# Mutating a nanobody against the cwf2 RRM domain

An arginine on a β-strand, with a glutamate on one side and an isoleucine on the other, was the landmark of this site on the RRM domain of Schizosaccharomyces pombe pre-mRNA-splicing factor cwf2. Beside it lay a glutamate-rich helix.

Target: YTLYVGGITPTDDIEEIVSRHFAEWGDIERIRVLNSRGIAFITYLNEANAQFAKEAMAHQSLDHDECLNVRWATT

Starting nanobody: DVQLVESGGGLVQPGGSLRLSCAASGDIYSIIRMGWYRQAPGKQRELVATIWKSGIIKYADSVKGRFTISRDNAKNTVYLQMNSLRPEDTAVYYCNALVLTPDSDIDAYWGQGTLVTVSS

Modelled complex:
Amino acid sequence: YTLYVGGITPTDDIEEIVSRHFAEWGDIERIRVLNSRGIAFITYLNEANAQFAKEAMAHQSLDHDECLNVRWATT
Amino acid sequence: DVQLVESGGGLVQPGGSLRLSCAASGDIYSIIRMGWYRQAPGKQRELVATIWKSGIIKYADSVKGRFTISRDNAKNTVYLQMNSLRPEDTAVYYCNALVLTPDSDIDAYWGQGTLVTVSS
């Protein structure tokens, strides 16, 4: 139940920013942030919550006028 | 490895107060969020309150104005002050944390729960 999220603004507090916005849609199991690339992988405990997050967060912004690219992670 | 230990639950009369504590220990690089969930018998677990590393706080609508979340960063401990308790607040309260470990992943951790019973 892992999402790929691209288009994130790299900042010193990227971990909290990503976690805070994506936790709105359900309980988080794990988040991996690749700050230099502006991407993250977000794993939800519940598949339905991951699907809702994907639909809700596509093309949205976090704290910095982003336009997020949200996809299912491969595999 | 990270452990969360809750304390402070118990039996209280309606209108009473309790203070819950949750201490995080283990291999912690940074705590991204700590907070409280609760689960009443026969119901789904629901969010009660969270506090983020930046100090941003969120409450469930049902507890706003009655519950206060706070933390002590030196002790990696979060507190939930519960005032004006109602029978509807009866539940097992679980501590939850999003923790960045030295391995660079942010993982979720859960405590084992502490029971709060509000009964006249």
């Amino acid at each position: 139940y892992t999402l790929y999220v691209g288009g994130i603004t790299p900042t010193d507090d990227i971990e909290e920013i990503v976690s805070r916005h994506f936790a709105e849609w359900g309980d988080i199991e794990r988040i991996r942030v690749l700050n230099s690339r502006g991407i993250a992988f977000i794993t939800y405990l519940n598949e339905a919550n991951a699907q809702f997050a994907k639909e809700a967060m596509a093309h949205q912004s976090l704290d910095h006028d982003e336009c997020l690219n949200v996809r299912w992670a491969t595999t | 490895d990270v452990q969360l230990v809750e304390s402070g639950g118990g039996l209280v009369q309606p209108g009473g107060s309790l203070r819950l504590s949750c201490a995080a220990s283990g291999d912690i690089y940074s705590i991204i969020r700590m907070g409280w969930y609760r689960q009443a018998p026969g119901k789904q677990r629901e969010l009660v309150a969270t506090i983020w590393k930046s100090g941003i706080i969120k409450y469930a609508d049902s507890v706003k104005g009655r519950f206060t979340i706070s933390r002590d960063n030196a002790k990696n401990t979060v507190y939930l002050q519960m005032n004006s308790l109602r029978p509807e607040d009866t539940a097992v309260y679980y501590c939850n944390a999003l923790v960045l470990t030295p391995d660079s992943d942010i993982d979720a951790y859960w405590g084992q729960g502490t029971l709060v019973t509000v009964s006249s």

Numbering is sequential along each chain, not an antibody scheme. Initially, the binder's CDR3 ran along that arginine, target R30, pairing backbones with target E29 and I31. CDR1 and CDR2 faced the helix, while framework residues Y37 and R45 reached target D27.

All structures and binding outcomes here were predicted by computer, not measured. Each mutant was made from the best nanobody so far, called the parent, and compared with it.

## 1. R33M/D105W

R33 in CDR1 grazed target A23, and D105 in CDR3 lay against target R30. The pair gave a predicted gain and became the parent. W105 spanned target R30, I31 and R32, while M33 found no steady partner. Binder D103 gained a backbone hydrogen bond to target R32, and binder Y37 lost its hydrogen bond to target D27. Broader coverage of the strand may have helped, though this mutant could not separate the mutations.

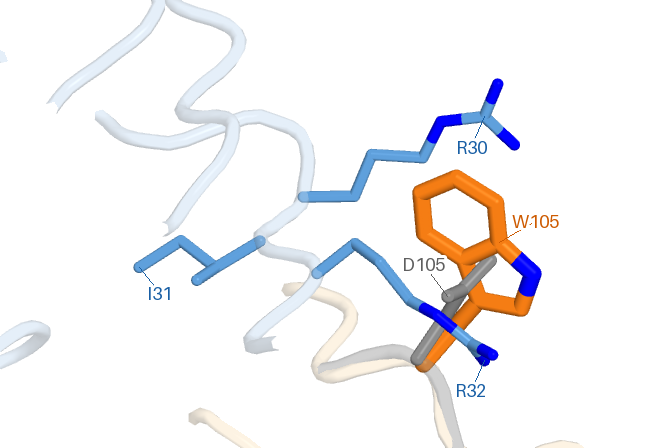
D105W beside target R30, I31 and R32, with the old side chain gray, the new one orange and target residues blue. Throughout, dashed lines are the polar contacts of just the one model drawn; the description keeps to bonds found in a majority of the models.

## 2. L98Y/S104L/I106H

In CDR3, L98 touched target I28, S104 made a backbone hydrogen bond to target R32, and I106 nestled against target E15 and I31. The mutant underperformed in silico. Y98 shifted to target S19, L104 kept the bond, and H106 added hydrogen bonds to target E15 and S19. Those bonds perhaps failed to repay the loss of aliphatic packing.

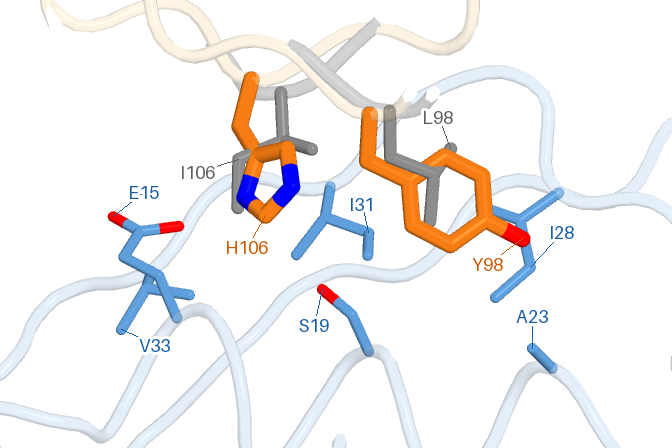
I106H and L98Y with target E15, S19, A23, I28, I31 and V33.

## 3. W52N/S54P/I56P

In CDR2, W52 covered target E16, S19, R20 and A23, S54 hydrogen-bonded to target E16, and I56 leaned on target R20. These mutations were predicted to weaken binding. N52 hydrogen-bonded to target E16 and P56 still met target R20, but P54 lost the serine's bonds. Proline has neither a hydroxyl nor a backbone NH, which plausibly contributed.

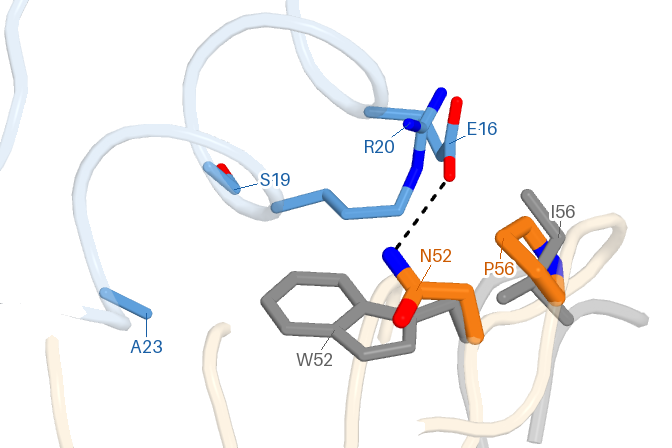
W52N and I56P with target E16, S19, R20 and A23.

## 4. W52T/K53L/D107Y

W52 lay across the helix, K53 brushed target E16, and D107 in CDR3 rested on target R30. This combination outperformed the parent in silico and replaced it. T52 hydrogen-bonded to target E16 and still touched target R20, while L53 and Y107 kept their predecessors' contacts. Another donor for the glutamate, or a ring against the arginine, could explain the gain.

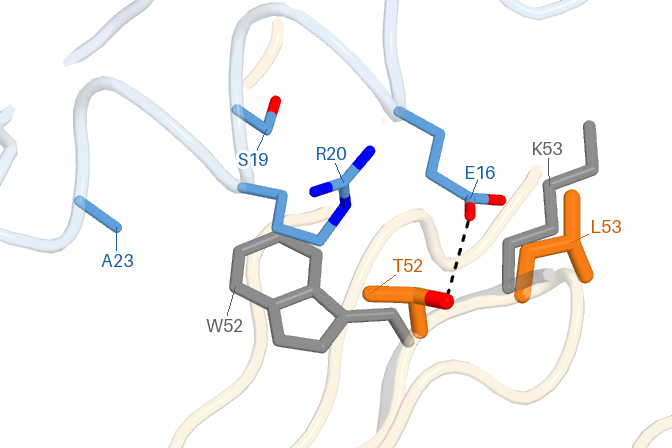
W52T and K53L with target E16, S19, R20 and A23.

## 5. S104G

In this parent, S104 only skimmed target R32. Predicted binding was essentially unchanged, so the parent stayed. G104 made a backbone hydrogen bond to that arginine, and the serine side chain appeared dispensable.

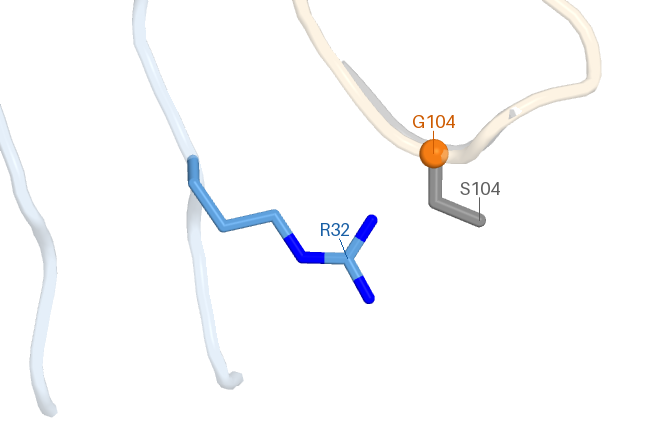
S104G beside target R32.

## 6. S54A/K58I/Y107W

S54 hydrogen-bonded to target E16, K58 in CDR2 formed a salt bridge with target E24, and Y107 lay on target R30. The result was a large predicted loss. A54 had no steady contact, I58 moved to target R20, and W107 stayed on target R30. Removing two polar links to the helix was the likeliest cause.

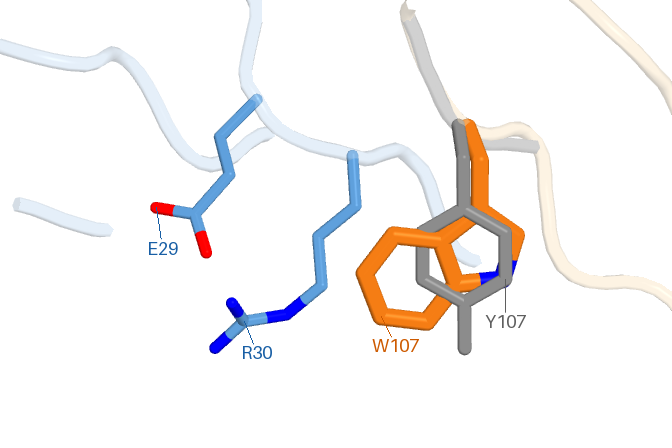
Y107W with target E29 and R30.

## 7. I32V/S54N/I106R

I32 in CDR1 touched target E15 and E16, S54 bonded to target E16, and I106 sat against target E15 and I31. The set was expected to hurt badly. No reliable binding geometry emerged, so contacts could not explain it. Arginine may have fitted poorly between helix and strand.

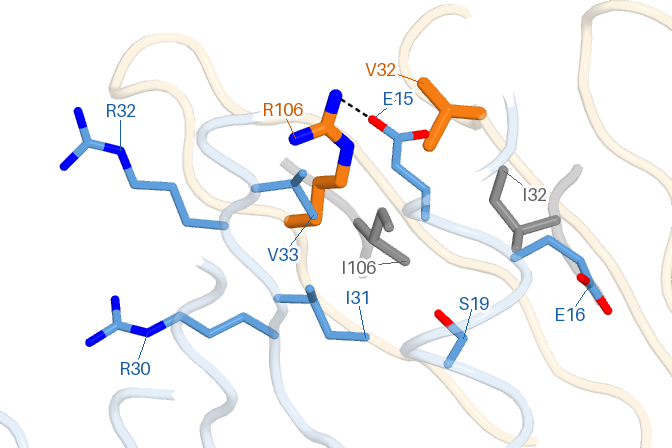
I106R and I32V with target E15, E16, S19, R30, I31, R32 and V33.

## 8. T52N/S54F/I56G

T52 and S54 both hydrogen-bonded to target E16, and I56 contacted target R20. Predicted binding fell sharply, and the nanobody could not be placed with confidence. N52 had been compatible with a bound pose in mutant 3, so suspicion fell more on the bulky F54 or flexible G56.

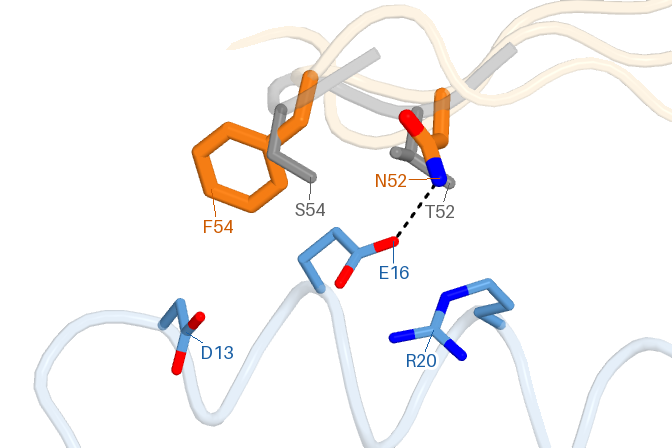
T52N and S54F with target D13, E16 and R20.

## 9. L53F/Y107F

L53 made glancing contact with target E16, and Y107 rested against target R30. This pair brought a predicted loss. F107 kept the arginine contact, but F53 had no steady partner, and target E16 lost both its contact with binder I32 and its backbone hydrogen bond from binder S54. The ring at 53 may have disturbed CDR2.

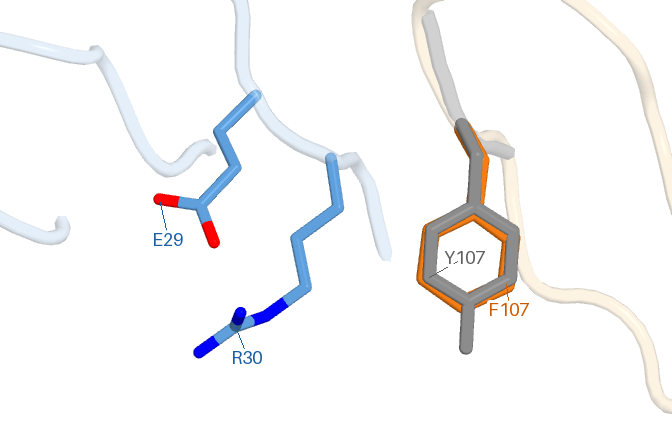
Y107F with target E29 and R30.

## 10. M33F/L53Q/D103S

M33 lightly touched target S19, R20 and A23, L53 grazed target E16, and D103 in CDR3 made a backbone hydrogen bond to target R32. The mutant underperformed by a wide margin in silico. F33 brushed target A23 and the other two positions kept their contacts, leaving the size of the loss unexplained.

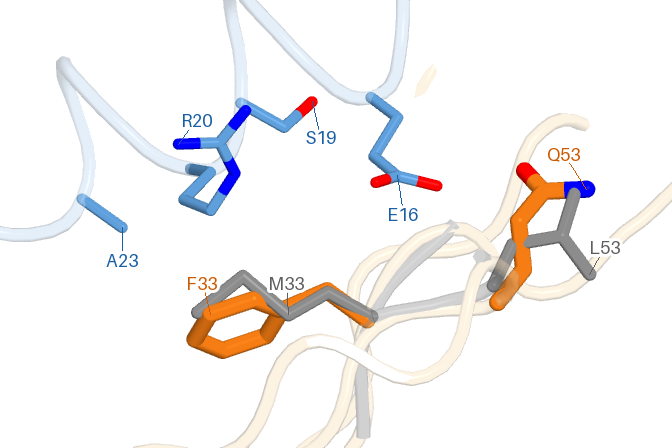
M33F and L53Q with target E16, S19, R20 and A23.

## 11. I32L

I32 sat against target E15 and E16. The mutation was predicted to strengthen binding and was carried forward. L32 touched the same glutamates, while binder A108 traded its backbone pairing with target E29 for contact with target I28. Leucine branches farther from the backbone and perhaps fitted the glutamates' nonpolar stems better.

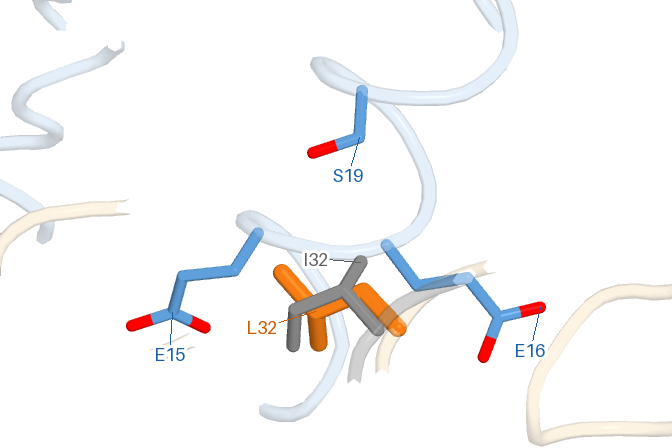
I32L with target E15, E16 and S19.

## 12. S54H/S104E/I106M

S54 bonded to target E16, S104 skimmed target R32, and I106 contacted target E15 and I31. A large predicted loss followed, with no dependable pose to inspect. As in mutant 7, positions 54 and 106 changed together, possibly loosening the hold on both helix and strand.

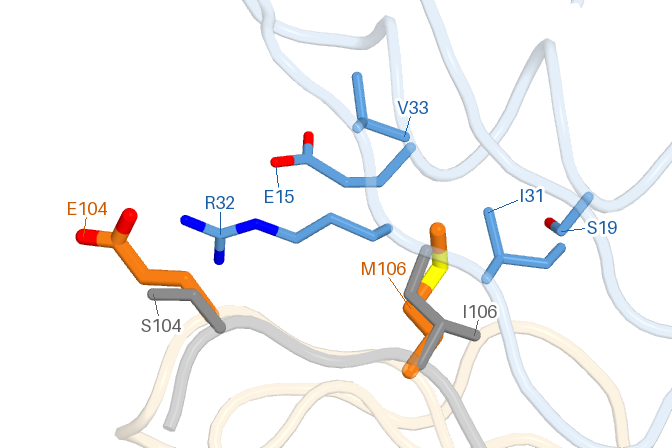
I106M and S104E with target E15, S19, I31, R32 and V33.

## 13. Y107H/A108G

In CDR3, Y107 lay on target R30 and A108 on target I28. The mutant came out about level in silico and was not kept. H107 only grazed target E29 and R30, but G108 restored backbone pairing with target E29, and binder W110 reached target D27. These changes may have cancelled out.

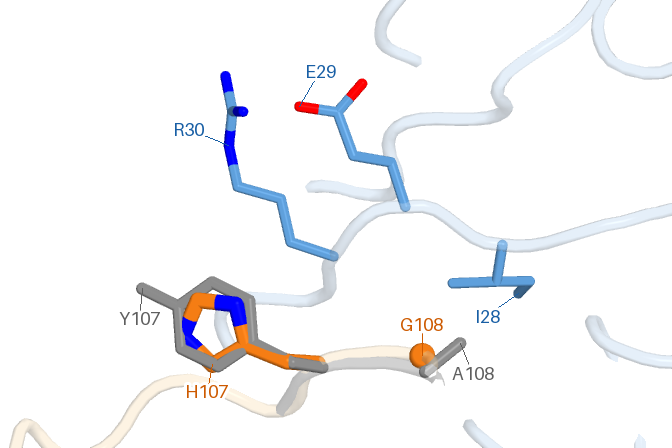
A108G and Y107H with target I28, E29 and R30.

## 14. S104R/W105Y/I106L

S104 brushed target R32, W105 covered target R30 through R32, and I106 met target E15 and I31. The mutations were predicted to weaken binding greatly, and the modelled complex was too uncertain to read. Repulsion between binder R104 and the target arginines, or a poorer fit at 105 and 106, could have contributed.

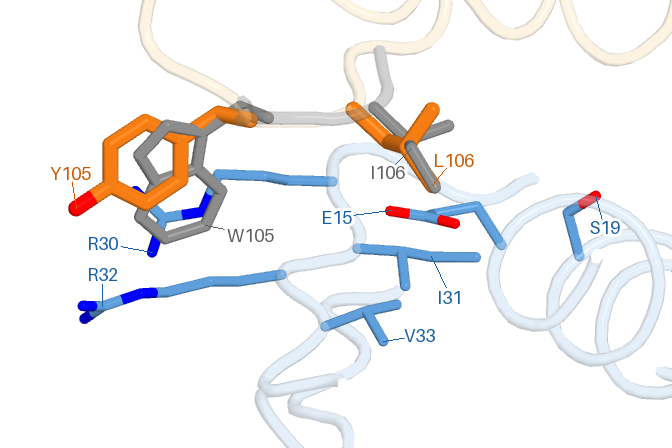
I106L and W105Y with target E15, S19, R30, I31, R32 and V33.

## 15. L32K/M33W

L32 touched target E15 and E16, and M33 now rested on target R20. This mutant fell far below the parent in silico and gave no trustworthy pose. Any attraction between lysine and the glutamates was apparently insufficient, and tryptophan may have crowded the helix.

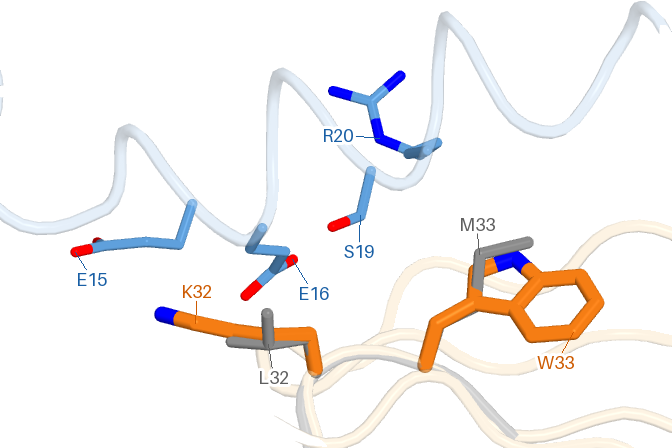
L32K and M33W, laid onto the parent's pose, with target E15, E16, S19 and R20.

## 16. M33E

M33 leaned against target R20. The swap was expected to hurt. E33 hardly reached the arginine and formed no salt bridge. Binder S54 also lost its backbone bond to target E16, and binder L98 left target I28. The acidic helix probably disfavored another negative charge.

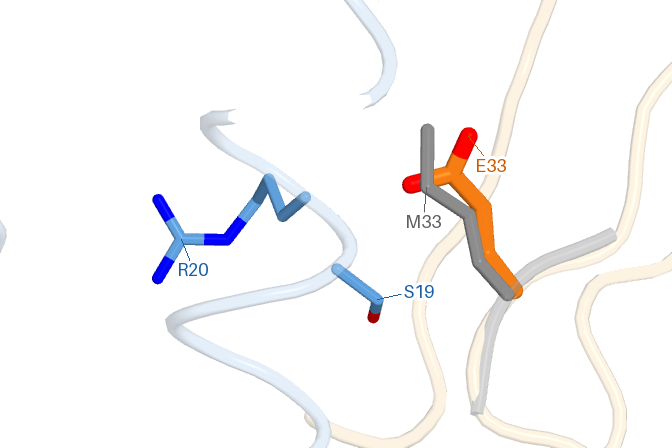
M33E with target S19 and R20.

## 17. W105D

W105 stretched across target R30, I31 and R32. Restoring the original aspartate produced a predicted loss. D105 formed salt bridges with both arginines but stayed packed only against target R30. This isolated the tryptophan's contribution and suggested that broad contact was worth more here than charge pairing, which competes with water.

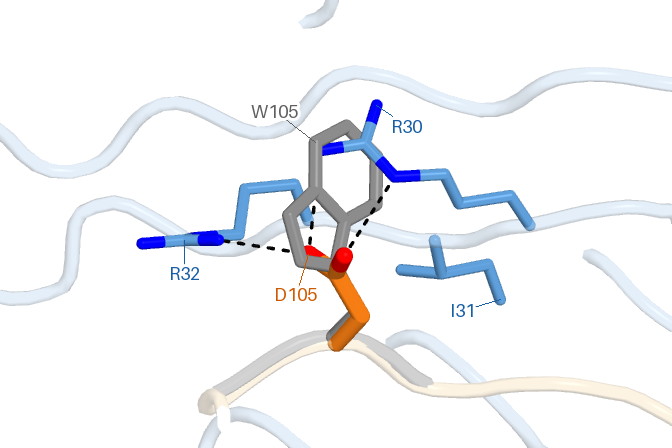
W105D with target R30, I31 and R32.

## What the predictions favored

The best design was mutant 11, carrying I32L/R33M/W52T/K53L/D105W/D107Y. It far outperformed the start in silico, with moderate confidence in its modelled interface.

Final nanobody: DVQLVESGGGLVQPGGSLRLSCAASGDIYSILMMGWYRQAPGKQRELVATITLSGIIKYADSVKGRFTISRDNAKNTVYLQMNSLRPEDTAVYYCNALVLTPDSWIYAYWGQGTLVTVSS

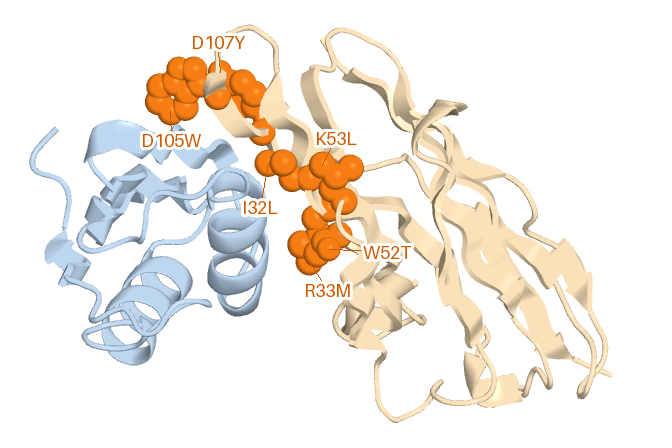
The final complex, with the target pale blue, the binder pale orange and side chains that differ from the start as orange spheres.

Along the strand, the predictions favored tryptophan at binder position 105, over the target arginines, and isoleucine at 106, paired with the backbone of target I31. Binder Y107 also covered target R30, though positions 104, 107 and 108 showed some tolerance.

At the helix, they favored leucine at binder position 32, the small hydroxyl donors T52 and S54 for target E16, and nonpolar M33 and I56 against target R20. Binder K58 and R45 supplied salt bridges to target E24 and D27, respectively.

The clearest things to avoid were acidic residues at binder positions 33 and 105, despite the nearby arginines. Every mutant that replaced S54 or I106, or put an aromatic ring at 33, also brought a predicted loss, although those mutations were never tested alone.